Swapping side chains in a minibinder against DamX

The target is the cell division protein DamX from Pseudomonas fluorescens.

Target sequence: MTVAKAAGGSWYAGQPTGNYVVQILGTSSESAAQNFVKEQGGEYRYFKKVLNGKPLYVITYGNFANRDAAVSAIKALPAKVQAGKPWPRTVASVQQELATTR

Starting binder: QSEEELEADFEMIIEQAKYQIKEGGSPEFYEYALDAIKTSSKASGNEKLYRKYKKKLRSIYRKYYKKNGLKFKKQ

Computed backbone of the complex, before any changes:
């Protein structure tokens, strides 16, 4: 069992590249991302990226074997989370973002 | 990831952008959304899809930036 906390990319680097995560939101505040993950619990994680010289903390949910599973999981999220229009994305795309941010 | 799946993912990014704009969206989300489209398009080698969704995203933000009295900065 992997550690649920991830500040950076190590958890994402260890996952099958064809898997999906659900992108929840991005914030410039690491403490806001940390609080969100703590309050929501076990399936939420975040990673740091640098975009145009600024840190951005991206919160994701879950780890799904295919896109349909990720889409179904979105429908089960709390209503206030769904309102933010979460979207599925491949682990490969997250890994690519991490690789380009140094 | 198939081209059809990538296109569907990008349509969902567009929907998230529309939501953010309605909630008083920030310039940071535009830059993030564009970067996500760019990164996923490059990973799939699909320049045509990148250009298509870059154009869609810009169109959405240009309209709403004028509404909020902000200058929209091009990539």
């Amino acid at each position: 069992m992997t550690v649920a906390k991830a500040a950076g990319g190590s958890w994402y680097a260890g996952q099958p590249t064809g898997n999906y995560v659900v992108q929840i939101l991005g914030t410039s505040s690491e403490s806001a991302a940390q609080n969100f993950v703590k309050e929501q619990g076990g399936e939420y994680r975040y990673f740091k990226k640098v975009l145009n010289g600024k840190p951005l903390y991206v919160i994701t949910y879950g780890n799904f074997a295919n896109r349909d599973a990720a889409v179904s999981a979105i429908k089960a999220l709390p209503a206030k989370v769904q309102a933010g229009k979460p979207w599925p994305r491949t682990v490969a795309s997250v890994q690519q973002e991490l690789a380009t941010t140094r | 990831q198939s081209e059809e799946e990538l296109e569907a993912d990008f349509e969902m990014i567009i929907e998230q952008a529309k939501y953010q704009i309605k909630e008083g969206g920030s310039p940071e989300f535009y830059e993030y959304a564009l970067d996500a489209i760019k990164t996923s398009s490059k990973a799939s080698g699909n320049e045509k899809l990148y250009r298509k969704y870059k154009k869609k995203l810009r169109s959405i933000y240009r309209k709403y930036y004028k509404k909020n009295g902000l200058k929209f900065k091009k990539q």

All structures and binding effects described here were computed, and none was measured.

The first mutant combined I13V, Y32K and A36E. In the starting binder, I13 and A36 rested against the target's W87, while Y32 hydrogen bonded to the target's Q23 and R89 and lay against Q23, K49, L56 and V58. The result was a predicted loss, with no reliable binding pose. A lysine near the target's K49 and R89 could be repelled, and a glutamate might sit poorly beside W87, but no single swap can be blamed.

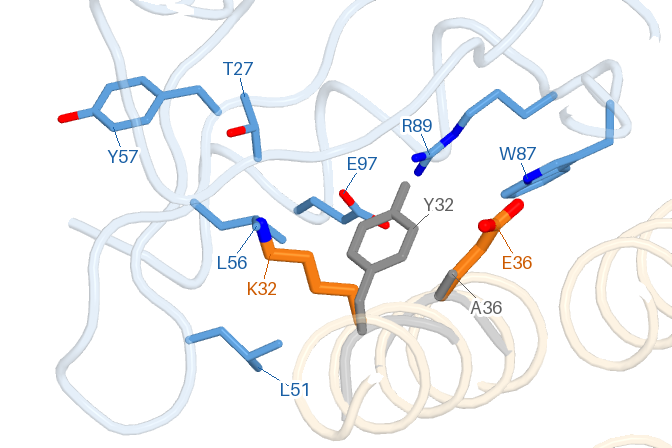
Y32K and A36E overlaid on the parent's pose near the target's L56, W87 and R89, with old side chains in gray, new ones in orange and target residues in blue. In every panel, a dashed line is a polar contact in that particular model; only those that persist from model to model count as bonds in the text.

The starting design remained the parent (the best design so far) for Q16E. On the binder's first helix, Q16 hydrogen bonded to the target's W87 and to the backbone of G84 and K85. This too gave a predicted loss, and the complex could not be modelled with confidence. Glutamine's amide can donate hydrogen bonds to backbone carbonyls and a charged glutamate cannot, which is the likely problem.

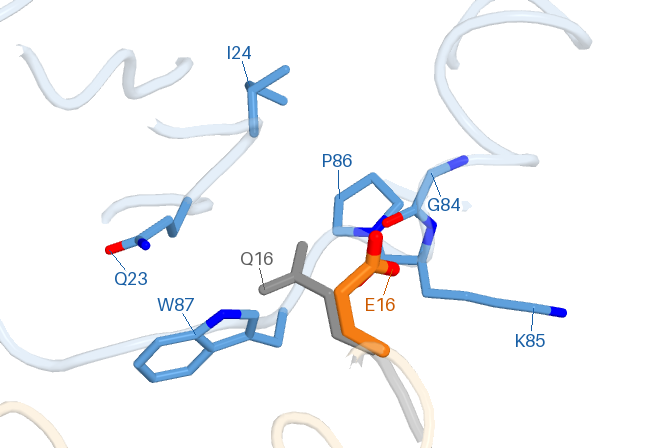
Q16E placed on the parent's pose beside the target's G84, K85 and W87.

Q1M changed the binder's N-terminal residue, which only grazed the target's Y20 and T90. A predicted loss followed, again without a dependable pose. Such faint contacts do not explain the result.

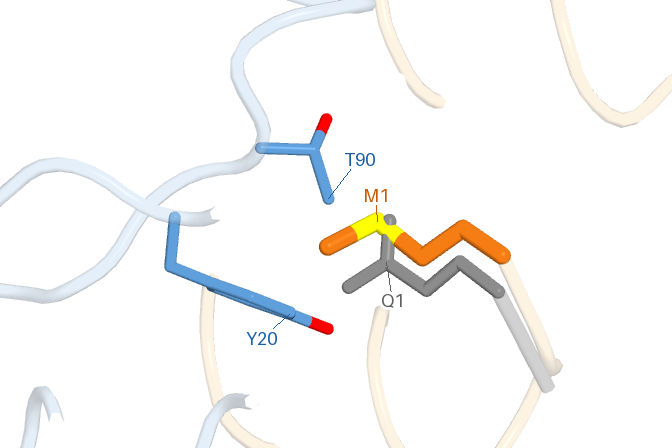
Q1M overlaid on the parent's pose, with the target's Y20 and T90.

D35A, on the binder's second helix, replaced an aspartate that formed a salt bridge with the target's K49, touched L51 and sat near the like-charged E97. It came out as a predicted loss and had no well-defined pose. The salt bridge was probably worth more than any relief from repulsion by E97.

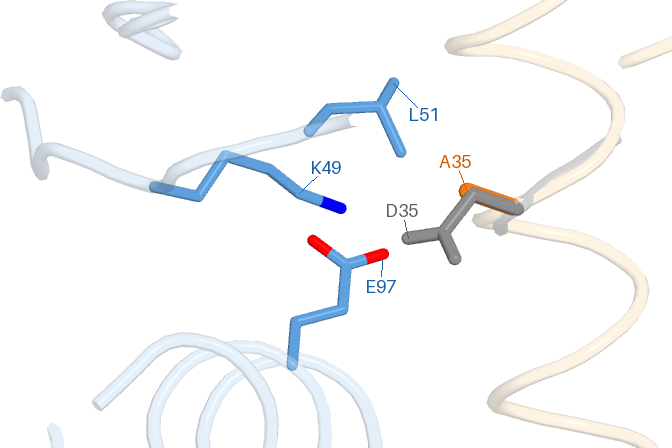
D35A placed on the parent's pose among the target's K49, L51 and E97.

Y32E, still on the starting design, replaced the tyrosine that reached the target's Q23, K49, L56, V58 and R89. It produced a large predicted gain and became the parent. The glutamate kept a hydrogen bond to Q23 and contact with L56, and added a salt bridge to K49, despite having the target's E97 nearby. The binder's T39 also gained hydrogen bonds to the target's R89 and E97. Pairing with K49 apparently mattered more than aromatic bulk, and the smaller side chain may have let the helix settle better.

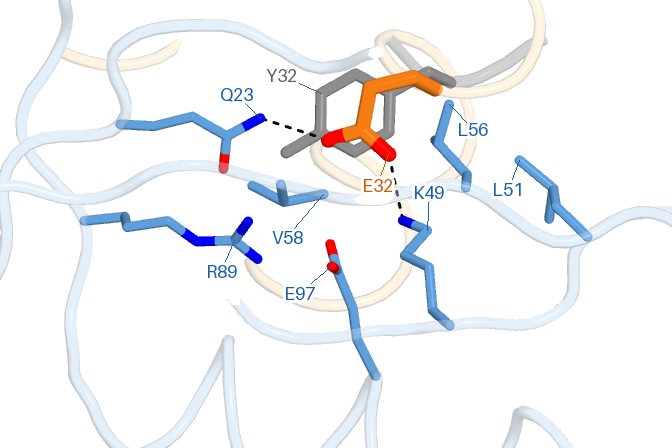
Y32E with the target's Q23, K49, L56 and E97.

K74D reversed a charge in the binder's C-terminal tail, where the lysine had no lasting contact with the target. Predicted binding was essentially unchanged, and the swap was not kept. The aspartate made no stable contact either.

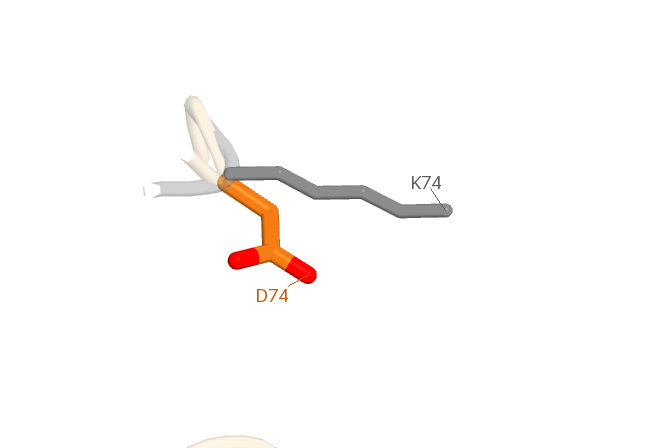
K74D, with no target residue near enough to show.

E32M replaced the binder glutamate that bonded to the target's Q23 and K49. The predicted loss was large, so E32 stayed. Methionine touched the target's G26 and V58 but made neither the hydrogen bond nor the salt bridge, and nonpolar contact seems to have been a poor substitute.

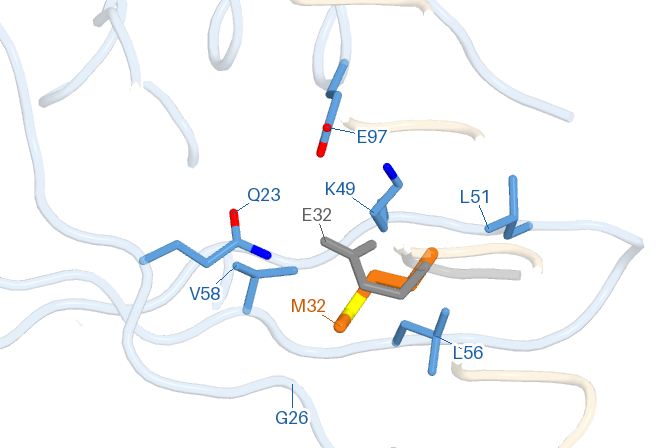
E32M near the target's Q23, G26, K49 and V58.

Farther along the second helix, A43V enlarged a binder alanine that lay against the target's A92 and S93. This brought a predicted gain and was carried forward. Valine held both contacts and also reached the target's Q96, so its extra methyl groups probably filled spare room against that helix.

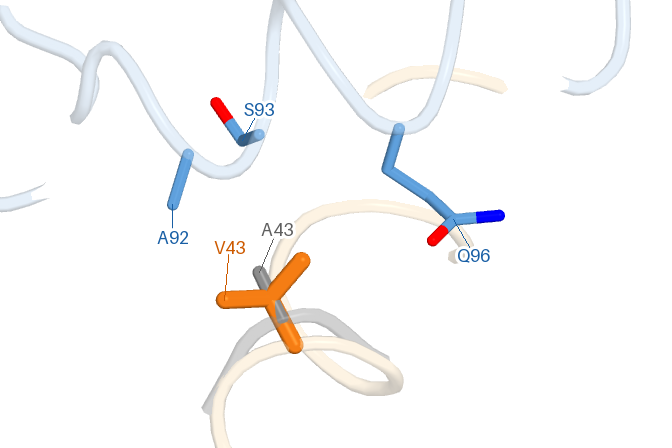
A43V facing the target's A92, S93 and Q96.

I13Y put an aromatic ring where the binder's isoleucine met the target's W87. A large predicted loss resulted, and the parent stood. Tyrosine still touched W87, so the contacts alone do not account for it. The ring may have been too bulky for the space between binder and target.

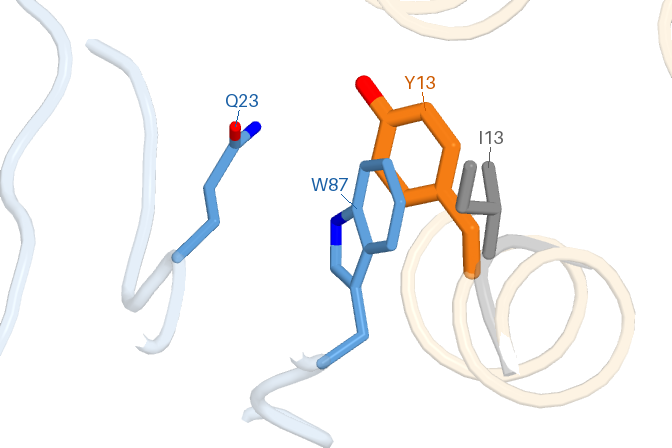
I13Y beside the target's Q23 and W87.

E32W tried a large ring in place of the binder glutamate that paired with the target's K49 and Q23. It was another large predicted loss. Tryptophan spread over the target's Q23, L25, G26 and L56 without making either polar bond, and the binder's K42 lost contact with the target's Q96. Tyrosine, methionine and tryptophan all fared worse here than glutamate, which suggests that the negative charge was what counted.

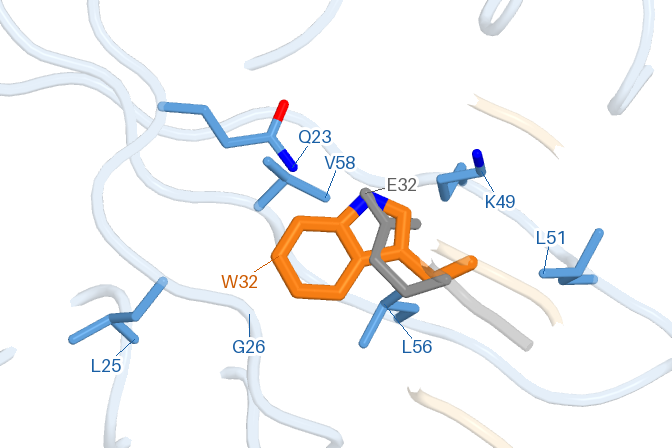
E32W among the target's Q23, L25, G26 and L56.

E5Q neutralized a glutamate early in the binder's first helix that leaned on the target's R67. The prediction hardly moved, and E5 was retained. Glutamine made the same contact. The charge was probably dispensable because the salt bridge to R67 came from the binder's D9.

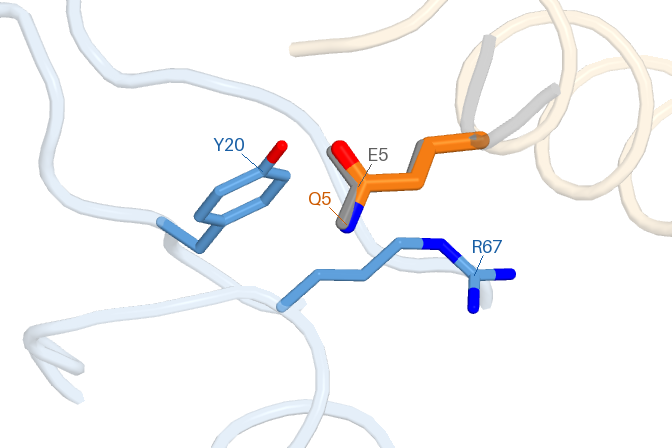
E5Q with the target's Y20 and R67.

E28L altered a residue near the start of the binder's second helix that just brushed the target's S28. There was neither a predicted gain nor a loss, so the parent stayed. Leucine settled against the target's S28 and L56, but added contact at this edge of the interface appeared to be worth little.

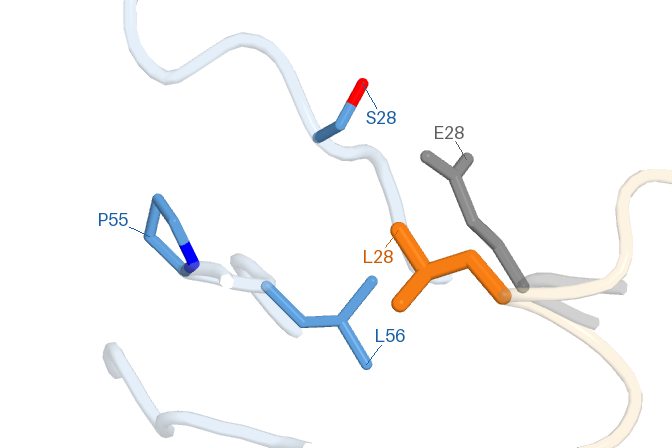
E28L near the target's S28, P55 and L56.

I13A, E31A and A36G shortened three binder side chains at once. I13 and A36 had rested on the target's W87, and E31 had hydrogen bonded to the target's N52. Together they gave a predicted gain, and all three entered the parent. A13 still touched W87, A31 met the target's L51, and G36 had only faint contact with the target's K49, W87, R89 and E97.

The binder's D9 and E15 also picked up contacts with the target's P88 and K85, respectively, while its Y19 lost contact with K85. Binder Q16 traded a backbone hydrogen bond at the target's G84 for one at Q23. Less bulk may have let the helices sit closer around W87, which would fit the I13Y result, but the credit cannot be divided among the swaps.

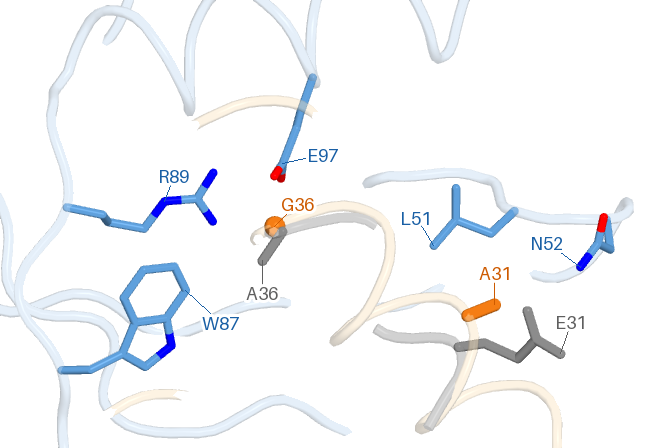
A36G and E31A with the target's L51, N52, W87 and R89.

Q20Y replaced a glutamine on the binder's first helix that scarcely reached the target's G26. Predicted binding stayed about level, and the swap was dropped. Tyrosine lay against the target's L25 and hydrogen bonded to the G26 backbone. Binder Q16 regained its bond to the target's G84, while binder T39 lost contact with the target's S93. The new contacts brought no evident net benefit.

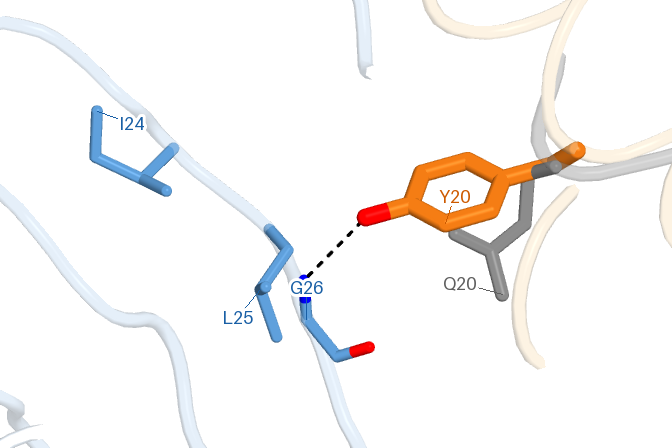
Q20Y alongside the target's I24, L25 and G26.

K73P changed a lysine in the binder's tail that had no persistent target contact. The mutant showed a predicted gain and took over as parent. Proline made no lasting contact either. Elsewhere, binder E28 gained contact with the target's K54, while binder F29 and T39 lost theirs with the target's T27 and S93. Proline might have stiffened the tail, but the contacts offer no clear explanation.

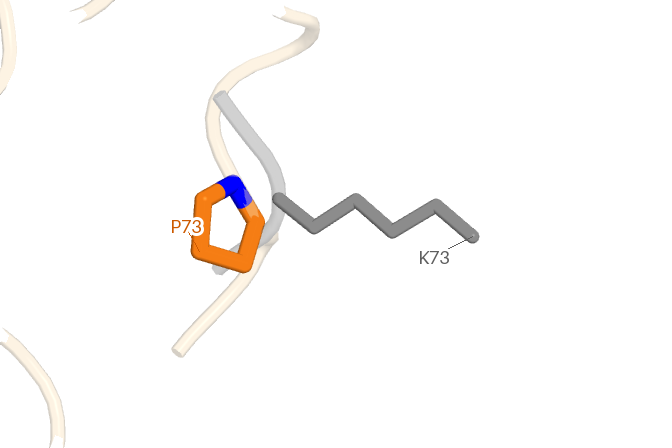
K73P, with no target residue within drawing range.

E28N replaced a binder glutamate that by then touched the target's K54 and L56 and formed a salt bridge with K54. It made no appreciable difference to predicted binding and was not adopted. Asparagine kept only the L56 contact, so that salt bridge probably contributed little.

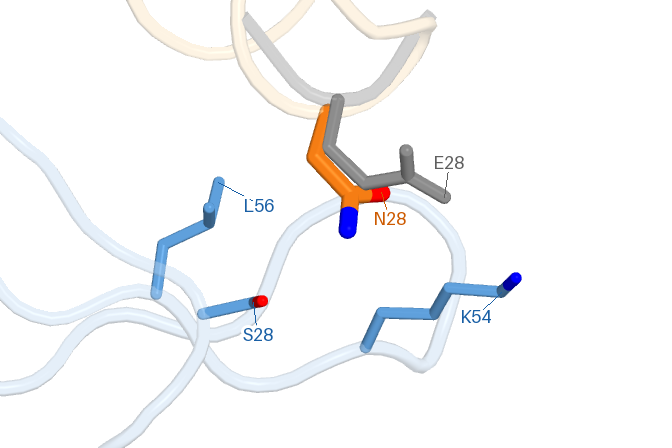
E28N near the target's S28, K54 and L56.

The best design overall was the K73P mutant, which carried I13A, E31A, Y32E, A36G, A43V and K73P. It showed a large predicted gain over the start, and its interface was modelled with confidence.

Final binder: QSEEELEADFEMAIEQAKYQIKEGGSPEFYAEALDGIKTSSKVSGNEKLYRKYKKKLRSIYRKYYKKNGLKFPKQ

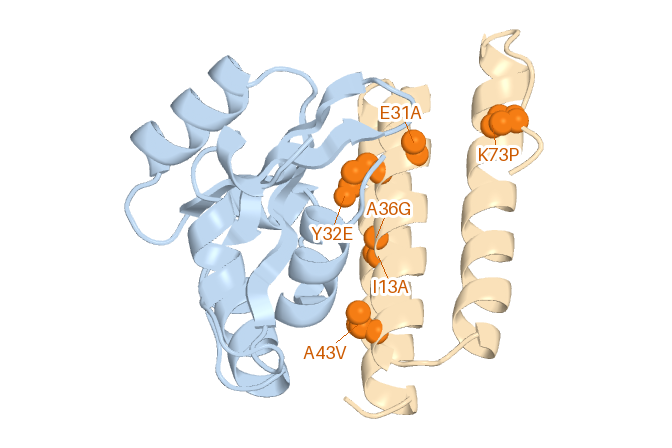
The final complex, with the target in pale blue, the binder in pale orange and the side chains that differ from the start as orange spheres.

For this target, the predictions favor acidic residues at binder positions 32 and 35, both paired with the target's K49. In the final model, E32 also hydrogen bonded to the target's Q23, and D35 formed a further salt bridge with the target's R102. They favor glutamine at binder position 16, bonding to the target's backbone and to Q23 and W87, and valine over alanine at 43, against the target's A92, S93 and Q96. Small residues at binder positions 13, 31 and 36 were favored as a set, and proline at 73 for unclear reasons. The binder's D9 (with the target's R67), M12 (with W87 and P88) and T39 (with R89 and E97) also supported the modelled interface, but were never varied.

The swaps to avoid, by these predictions, are aromatic or nonpolar residues at binder position 32, a bulky ring at 13, an acid at 16, removal of the acid at 35 and, less explicably, methionine at 1. The swaps tried at binder positions 5, 20, 28 and 74 made little predicted difference.